Replacements in an 83-residue minibinder against a putative lipoprotein from Microscilla

The target is a putative lipoprotein from Microscilla; the sequence may be one domain of it.

Target sequence: MNKTRFIQLIALVLLFTTACKKKDVLPQLTRGKVTVKVNGELKTFTLANSYLNEGVLSFGNDAKKELMGFSIPEVKEGVYDMSHEKIITAIYSKNEVDYGATNGILGIGKKGSFRLHITKIANNKISGTFEMTVLPNSGNGNNITITEGVFEDIPKI

Starting binder sequence: QPRRRRETTYEFDDEDEFRAAARDRILDMGADAERAARIANQPLGFPRPFKNRRGNTVSVFLLRFRDPDRPPRYLLVFVEEFA

In silico complex, binder last:
Amino acid sequence: MNKTRFIQLIALVLLFTTACKKKDVLPQLTRGKVTVKVNGELKTFTLANSYLNEGVLSFGNDAKKELMGFSIPEVKEGVYDMSHEKIITAIYSKNEVDYGATNGILGIGKKGSFRLHITKIANNKISGTFEMTVLPNSGNGNNITITEGVFEDIPKI
Amino acid sequence: QPRRRRETTYEFDDEDEFRAAARDRILDMGADAERAARIANQPLGFPRPFKNRRGNTVSVFLLRFRDPDRPPRYLLVFVEEFA
């Protein structure tokens, strides 16, 4: 290998290393975290799959095909539950099997429950606590009980 | 304060047909093309509202119904709220 080809190989390796390090310069997308119990099992969602966008607060783990969250009419500090005057929906999904609770549809998710407490909105980020009891959309299977939900510094995108 | 609501439901076996139907019906109800497309492509289960031609809020639910042993079904639900 001559000196020119060796230099070209080093530069190529540096480009790949630099590209990987560019993800590290966007810490806001990776700094959010969620802890929660799903049927008593502790789970953590700490990656860029957690976000707030246009009233959708979502916590995800793409590798496990697992997500949960809320659709809310307005993003304000405060409590969002079944008694809210506007439509709110709580969602859990695992392996493409969906569960819900909502005050918006009479026949789907109506017997479930949820409580979302947004405790802080600052620096384009949102923090709070949550819980939900969600029913399978199909009507077949057991409820999912989600407790001790805590989210910190979830980015608005 | 009790609200009068009207639910309208459509069922589909194909996700692309389901999302196209959502877009077309939102357009027919008076939303613009960009809003209709955005709502039709929203994540499953997270409803988003729009204002129809009458000024009423319509919430749009894109729901997947899946049992482990069956192919999924999709429900498109419109919930119109009246004053």

All structures here are computed, and the verdicts on binding reflect predicted interface quality, with no experiment behind them.

1. The first mutant carries two replacements, Q42F and F82L. Gln42 and Phe82 both lie in binder loops, and neither makes a lasting contact with the target. Computationally, the binder carrying Q42F and F82L binds favorably compared with the starting design, and it becomes the working design. Phe42 now packs on the target's Val56, while Leu82 still touches nothing steadily. Arg48 loses a hydrogen bond to the target's Asn53. The added nonpolar contact at position 42 probably helps, although the pair is not separated.

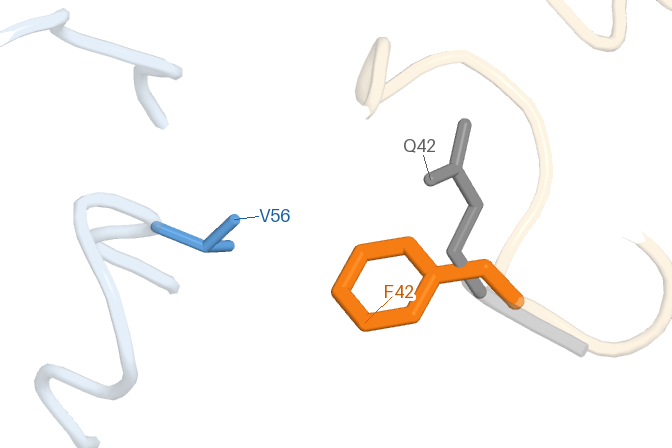
Close-up of Q42F beside the target's Val56, with the old side chain in gray, the new one in orange and the target's residues in blue. In every panel, a dashed line is a polar contact in that particular model; the discussion ignores those that don't recur across predictions.

2. The next replacement is F46N, in a binder loop. Phe46 packs on the target's Val56, Leu67, Gly69, Phe70, Ser71 and Ile91. If F46N is introduced, the predicted verdict for binding is a large impairment, and the working design stands. The model does not place Asn46 with any confidence. A small polar side chain is likely a poor substitute for an aromatic ring among largely nonpolar neighbors.

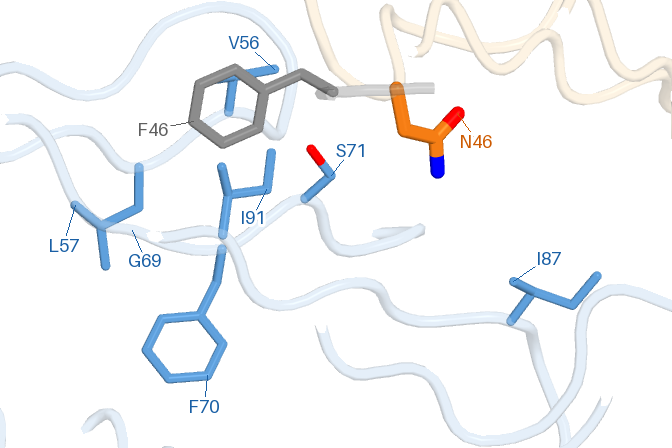
Close-up of F46N, with the target's Val56, Gly69, Phe70, Ser71 and Ile91 among the residues drawn.

3. This mutant combines R5K with F46Y. Arg5, on the binder's first strand, packs on the target's Ile87 and hydrogen-bonds to the backbone of Asn103; Phe46 sits in the nonpolar site just described. According to the prediction, the double variant binds the target far worse than the running best, so it is not kept. Lys5 only grazes Ile87. Tyr46 still packs on Val56, Gly69, Phe70 and Ile91 and gains a hydrogen bond to Ser58, but loses Leu67 and Ser71. The weakened contacts of Lys5 may contribute, though the two replacements cannot be told apart.

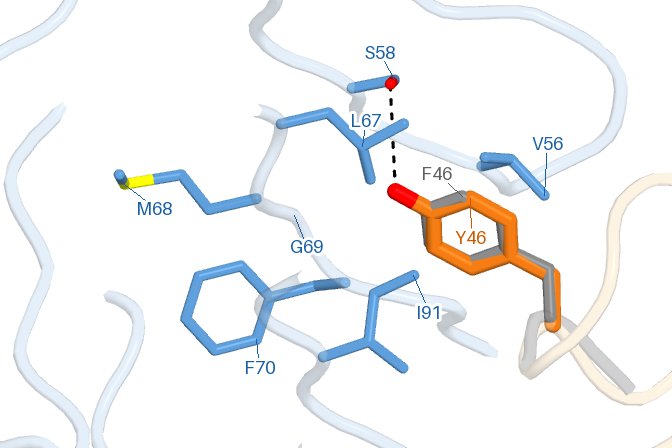
Close-up of F46Y, with the target's Val56, Ser58, Leu67, Gly69, Phe70 and Ile91 among the residues drawn.

4. R3Y changes a residue in a loop near the binder's N-terminus, where Arg3 forms a salt bridge with the target's Glu85. The predicted effect of R3Y on binding, judged against the running best, is a reduction, and the working design is unchanged. Tyr3 still packs on Glu85 but has no charge to pair with it, which is the likely cost.

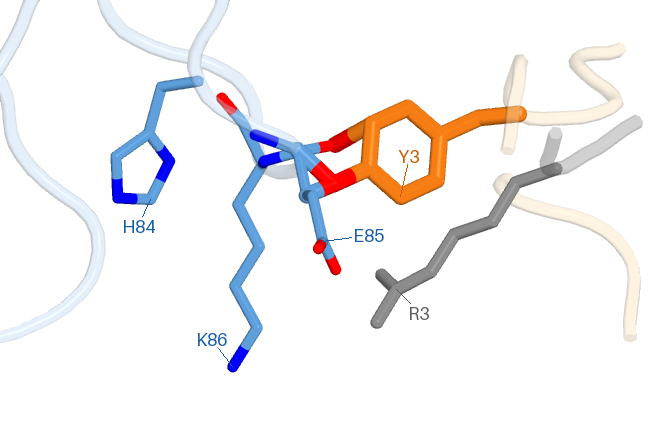
Close-up of R3Y, with the target's His84, Glu85 and Lys86.

5. Two replacements come together here, R66K and V77L. Arg66, in a loop, packs on the target's Glu96 and forms a salt bridge with it; Val77, on the fourth strand, packs on Ile105. With both in place, the binder is predicted to underperform the running best by a wide margin, and it is set aside. Neither new side chain is placed reliably in the model. Lysine keeps the positive charge and leucine the nonpolar character, so simple chemistry does not explain the result, and the pair leaves the blame undivided.

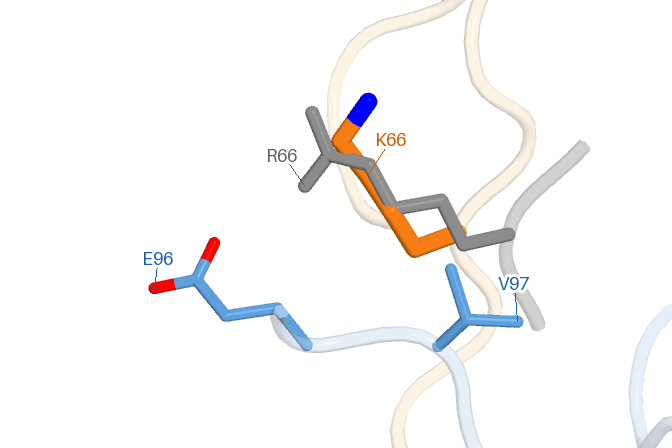
Close-up of R66K, with the target's Glu96 and Val97.

6. F46L returns to the loop position occupied by Phe46, which packs on the target's Val56, Leu67, Gly69, Phe70, Ser71 and Ile91. Computationally, the binder carrying F46L binds very unfavorably compared with the running best, and the working design remains. Leu46 just brushes Val56 and Ser71. Elsewhere, Glu7 loses its packing on Ile105, Phe61 on Gly104 and Asp67 on Asn140. Leucine is nonpolar but smaller than phenylalanine, and probably fills this site poorly.

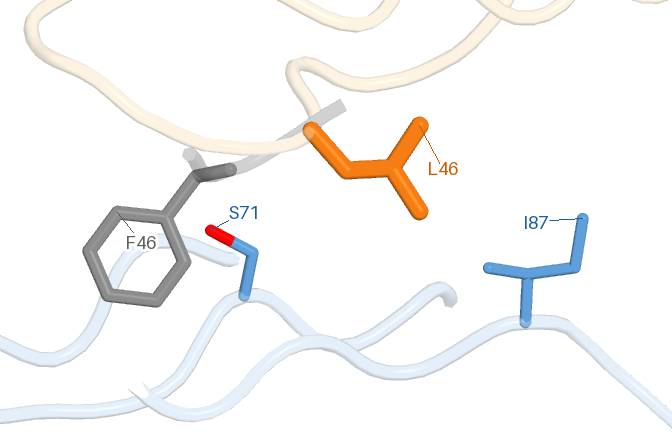
Close-up of F46L, with the old binder laid onto the new pose and the target's Ser71 and Ile87 drawn.

7. P47S and R48L are neighboring replacements. Pro47, in a loop, packs on the target's Ser71 and Thr89; Arg48, at the second strand, hydrogen-bonds to the backbone of Glu54. If P47S and R48L are introduced together, the predicted verdict for binding is improvement, and this mutant becomes the working design. Ser47 makes a backbone hydrogen bond to Ser71 and a further hydrogen bond to Thr89, while Leu48 packs on Val56. Arg35 of the binder also gains a salt bridge with Glu54. A polar residue facing Thr89 and a nonpolar one against Val56 both look well matched, but their shares are unknown.

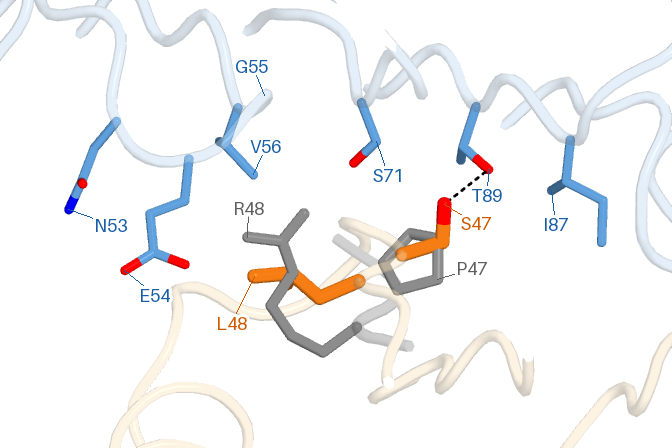
Close-up of P47S and R48L, with the target's Glu54, Val56, Ser71 and Thr89 among the residues drawn.

8. V79G alters the fourth strand, where Val79 packs on the target's Ile87. According to the prediction, the V79G variant binds the target far worse than the running best and is dropped. Gly79 makes no steady contact. Arg5 also loses its hydrogen bonds to the backbones of Glu85 and Asn103, and Ser47 loses its bond to Thr89. Glycine has no side chain to cover Ile87, a likely source of the loss.

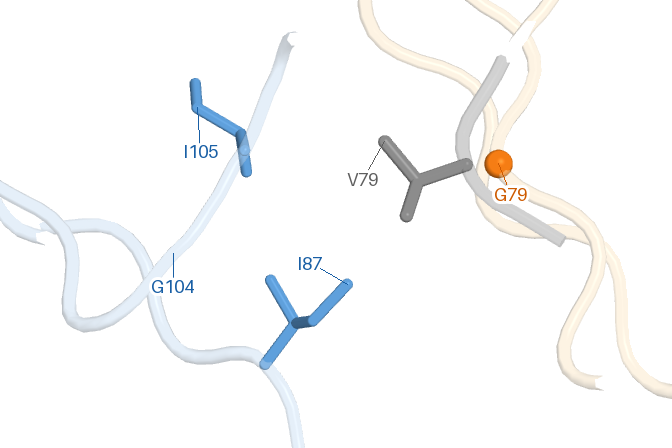
Close-up of V79G, with the target's Ile87, Gly104 and Ile105.

9. F46M is another replacement in the loop. In the current working design Phe46 packs on the target's Val56, Ser58, Gly69, Phe70 and Ile91. The predicted effect of F46M on binding, judged against the running best, is a reduction, and the design is not carried forward. Met46 keeps most of these contacts, exchanging Ser58 for Ser71. However, the hydrogen bonds of Arg5 to the backbones of Glu85 and Asn103 disappear, as does that of Ser47 to Thr89. Methionine is nonpolar but lacks an aromatic ring, which may matter here.

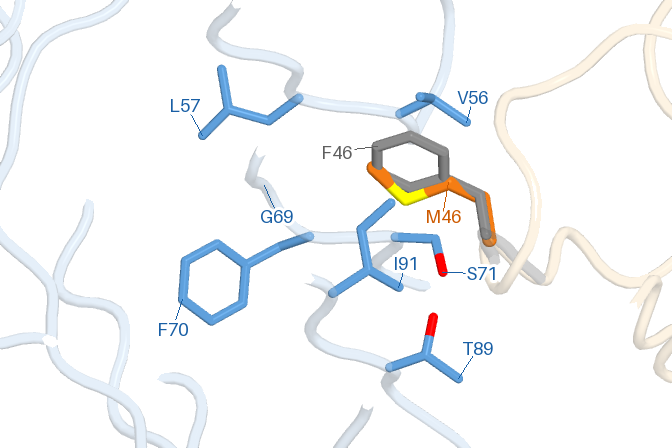
Close-up of F46M, with the target's Val56, Gly69, Phe70, Ser71, Thr89 and Ile91 among the residues drawn.

10. S47G and D67E are made together, both in loops. Ser47 holds a backbone hydrogen bond to the target's Ser71 and another hydrogen bond to Thr89; Asp67 hydrogen-bonds to Ser138 and Asn140. With both in place, the binder is predicted to underperform the running best by far, and the working design stays. Gly47 keeps the backbone bond but, having no side chain, loses the one to Thr89. Glu67 packs on Ser138 without hydrogen-bonding. Lost polar contacts at both positions are a plausible cause, in unknown proportion.

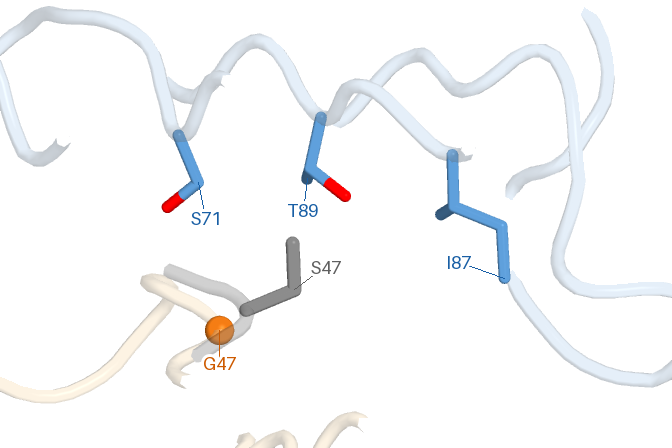
Close-up of S47G, with the target's Ser71, Ile87 and Thr89.

11. G45L changes a loop glycine that lightly touches the target's Thr89 and Ile91. Computationally, the binder carrying G45L binds very unfavorably compared with the running best, and it is rejected. Leu45 packs on Ile91 and Asp98, yet Ser47 loses its hydrogen bond to Thr89 and Arg64 its bond to the backbone of Glu96. The larger side chain probably disturbs its surroundings more than its own contacts repay.

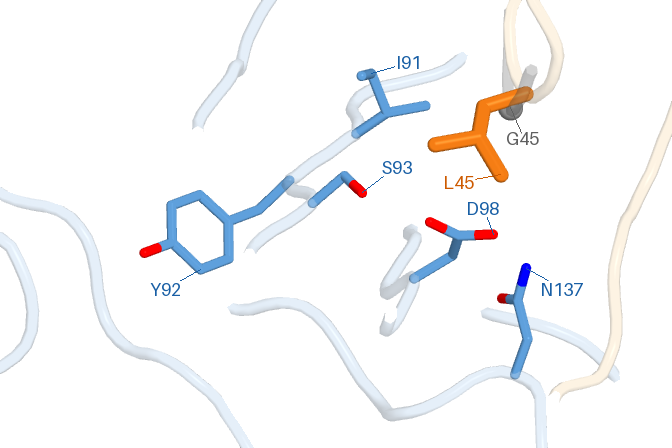
Close-up of G45L, with the target's Ile91, Ser93, Asp98 and Asn137 among the residues drawn.

12. F42Q restores the starting residue at position 42 and is joined by L63S on the third strand. Phe42 packs on the target's Asn53 and Val56; Leu63 lightly touches Ile105 and Asn137. If F42Q and L63S are introduced, the predicted verdict for binding is impairment, and neither is retained. Gln42 has no steady contact, and Ser63 retains only a faint one with Asn137. Both replacements remove nonpolar surface, which may explain the loss without assigning it to either.

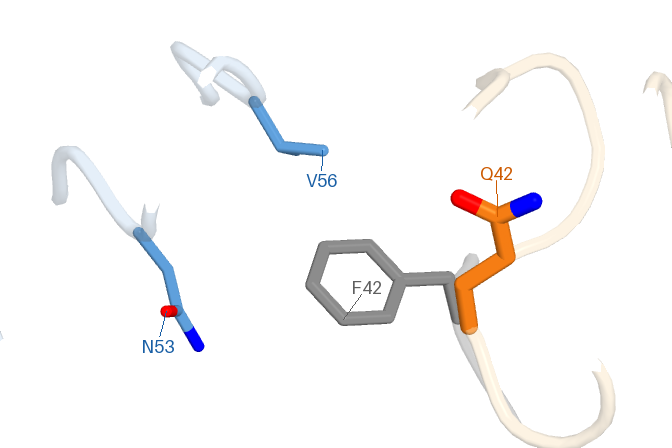
Close-up of F42Q, with the target's Asn53 and Val56.

13. S47P restores the starting proline, alongside L44I in the same loop. Ser47 hydrogen-bonds to the target's Ser71 through its backbone and also to Thr89; Leu44 makes faint contact with Ile91 and Asp98. According to the prediction, the double variant binds the target far worse than the running best, which therefore stands. Pro47 keeps the backbone bond and packs on Ser71 and Thr89, but its side chain cannot hydrogen-bond to Thr89. Ile44 reaches only Asp98, weakly. The missing bond is a possible reason, with the effect of L44I unresolved.

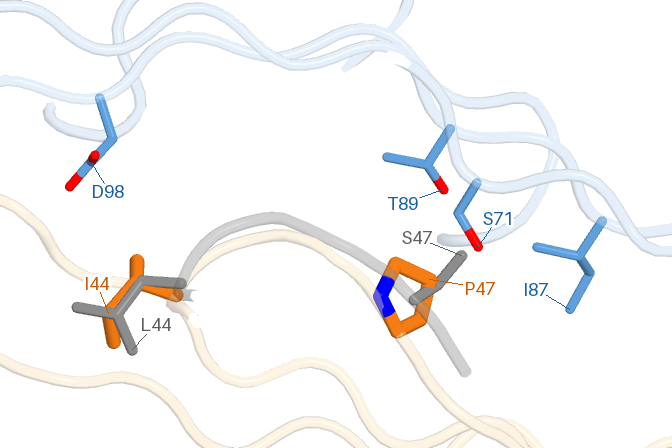
Close-up of S47P and L44I, with the target's Ser71, Ile87, Thr89 and Asp98.

14. F61Y affects the third strand, where Phe61 packs on the target's Thr89, Thr102, Gly104 and Ile105. The predicted effect of F61Y on binding, judged against the running best, is a reduction, and the phenylalanine is kept. Tyr61 gains a hydrogen bond to Thr102 but loses Gly104, and Leu48 no longer packs on Val56. The added hydroxyl probably brings polarity that this site does not repay.

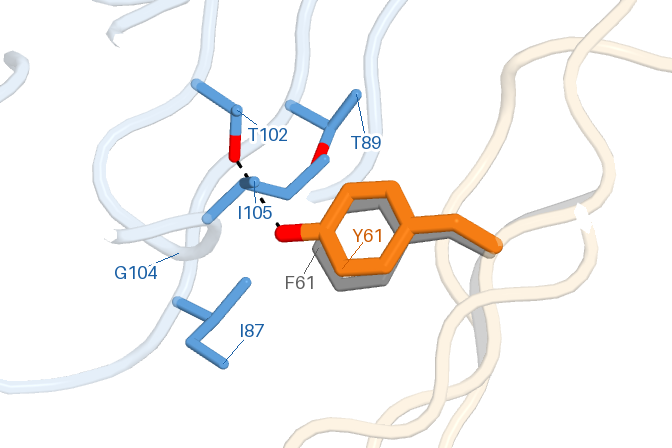
Close-up of F61Y, with the target's Ile87, Thr89, Thr102, Gly104 and Ile105.

15. L63I and R64L are adjacent replacements on the third strand. Leu63 touches the target's Ile105 and Asn137 lightly. Arg64 packs on Glu96 and Asp98, forms a salt bridge with Asp98, hydrogen-bonds to the backbone of Glu96 and makes a backbone hydrogen bond to Asn137. With both in place, the binder is predicted to underperform the running best, and it goes no further. Ile63 behaves like leucine, whereas Leu64 retains only the backbone bond. Losing a positive charge beside two acidic residues is the likelier cause.

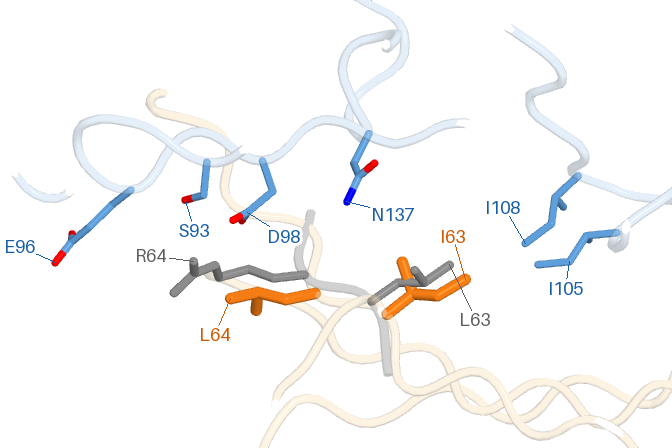
Close-up of R64L and L63I, with the target's Glu96, Asp98, Ile105 and Asn137 among the residues drawn.

16. D24S, on the first helix, is paired with F61R. Asp24 has no steady target contact; Phe61 packs on the target's Thr89, Thr102, Gly104 and Ile105. Computationally, the binder carrying D24S and F61R binds very unfavorably compared with the running best, and the working design persists. Ser24 also contacts nothing steadily, and Arg61 packs only on Thr89. A charged side chain is probably ill suited to a site that includes Ile105.

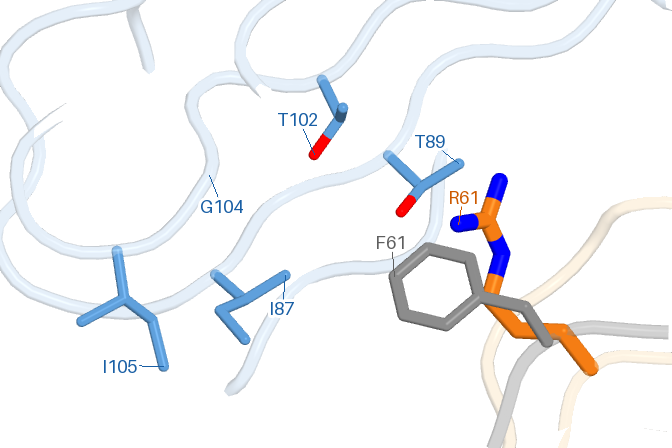
Close-up of F61R, with the target's Ile87, Thr89, Thr102, Gly104 and Ile105.

17. R35H, on the second helix, accompanies G45R. Arg35 forms a salt bridge with the target's Glu54, and Gly45 lightly touches Thr89 and Ile91. If R35H and G45R are introduced, the predicted verdict for binding is a large impairment, and both are discarded. His35 scarcely meets Glu54. Arg45 packs on Ile91, Ser93 and Asp98 and forms a salt bridge with Asp98, but Ser47 loses its bond to Thr89. The lost charge pair at Glu54 may weigh against the new one, though the contributions remain mixed.

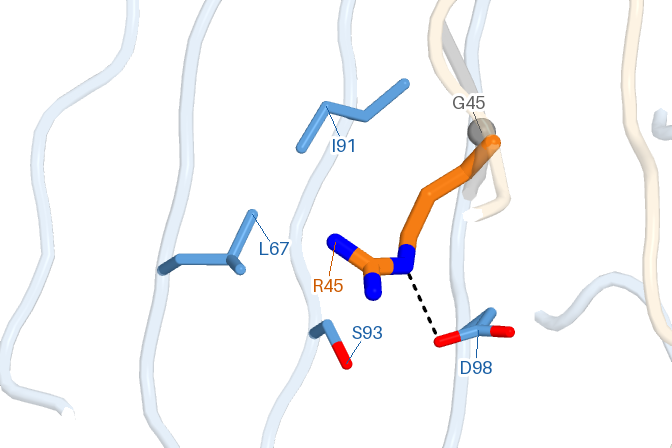
Close-up of G45R, with the target's Leu67, Ile91, Ser93 and Asp98.

18. R5E and F42S are combined. Arg5 hydrogen-bonds to the backbones of the target's Glu85 and Asn103 and packs on Ile87; Phe42 packs on Asn53 and Val56. According to the prediction, the double variant binds the target far worse than the running best and is abandoned. Neither new residue makes steady contact, and the whole binder shifts in its modelled pose. Reversing the charge near Glu85 probably contributes, but the loss of the aromatic ring may too.

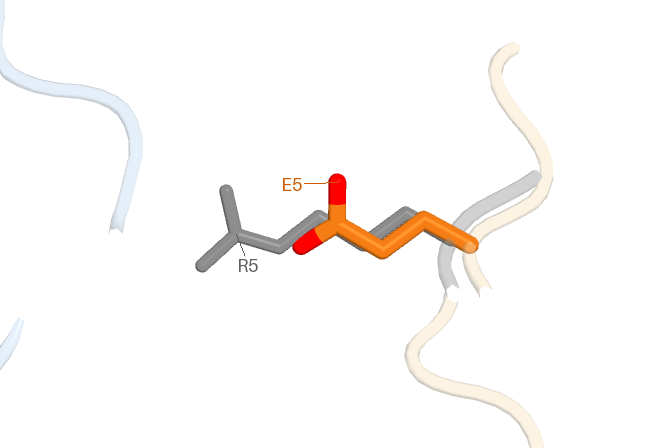
Close-up of R5E, with the old binder laid onto the new pose and no target residue close enough to be drawn.

19. F65L changes the third strand, where Phe65 packs on the target's Asn137 and Ser138. The predicted effect of F65L on binding, judged against the running best, is an improvement, and the mutant becomes the working design. Leu65 packs on the same two residues. Phe42 gains packing on Tyr51, while Leu48 loses Val56 and Arg38 its packing on Glu54. These contacts do not clearly explain the gain.

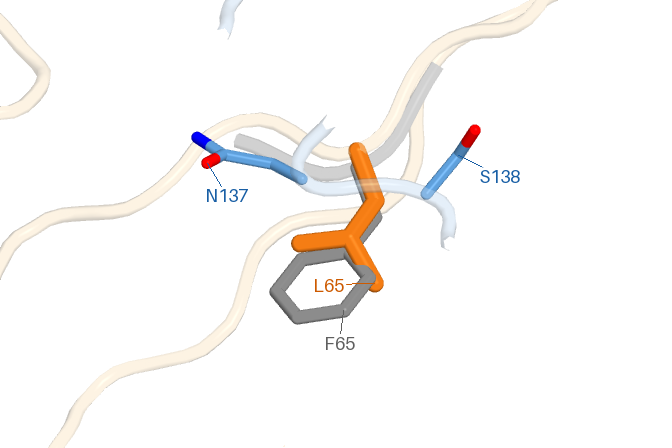
Close-up of F65L, with the target's Asn137 and Ser138.

The last mutant is the best design overall, carrying Q42F, P47S, R48L, F65L and F82L. It is predicted to bind far better than the starting design.

Final binder sequence: QPRRRRETTYEFDDEDEFRAAARDRILDMGADAERAARIANFPLGFSLPFKNRRGNTVSVFLLRLRDPDRPPRYLLVFVEELA

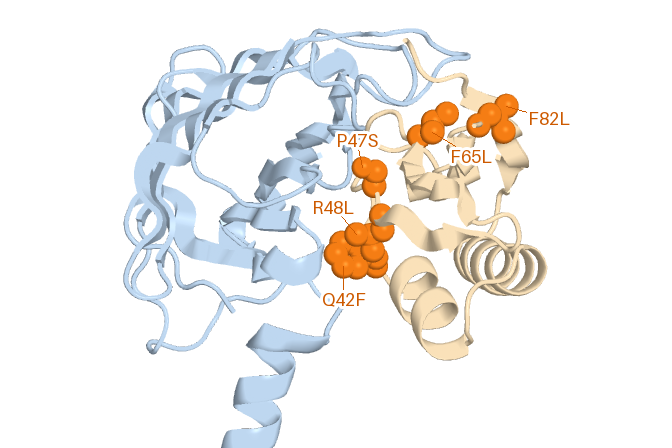
The whole final complex, with the target in pale blue, the binder in pale orange and the side chains that differ from the start as orange spheres.

The predictions favor a binder that fills this target's nonpolar patches with well-matched side chains and surrounds them with specific polar contacts. Position 46 is the clearest case: phenylalanine suits the site around Val56, Gly69, Phe70 and Ile91, while asparagine, leucine and methionine each fall short alone, and tyrosine does so alongside R5K. Position 61 also favors phenylalanine over tyrosine, and arginine fares badly there in a pair. Valine at 79 should stay to cover Ile87. Phenylalanine at 42 is supported only by combined replacements, and leucine at 65 is favored for reasons the contacts leave open.

Around the acidic residues, arginine is the safer choice: at 3 facing Glu85, and, with less certainty because the evidence is paired, at 35 facing Glu54, 64 facing Asp98 and 66 facing Glu96. Arginine at 5 reaches backbone positions, and neither lysine nor glutamate replaces it successfully in the pairs examined. Serine at 47, able to hydrogen-bond to Thr89, appears preferable to glycine or proline, again from paired evidence. Position 45 is best left as glycine, since leucine there is harmful and arginine does poorly in combination. What to avoid is polarity or lost bulk in the nonpolar sites, lost positive charge beside the acidic ones, and new contacts gained at the expense of established ones.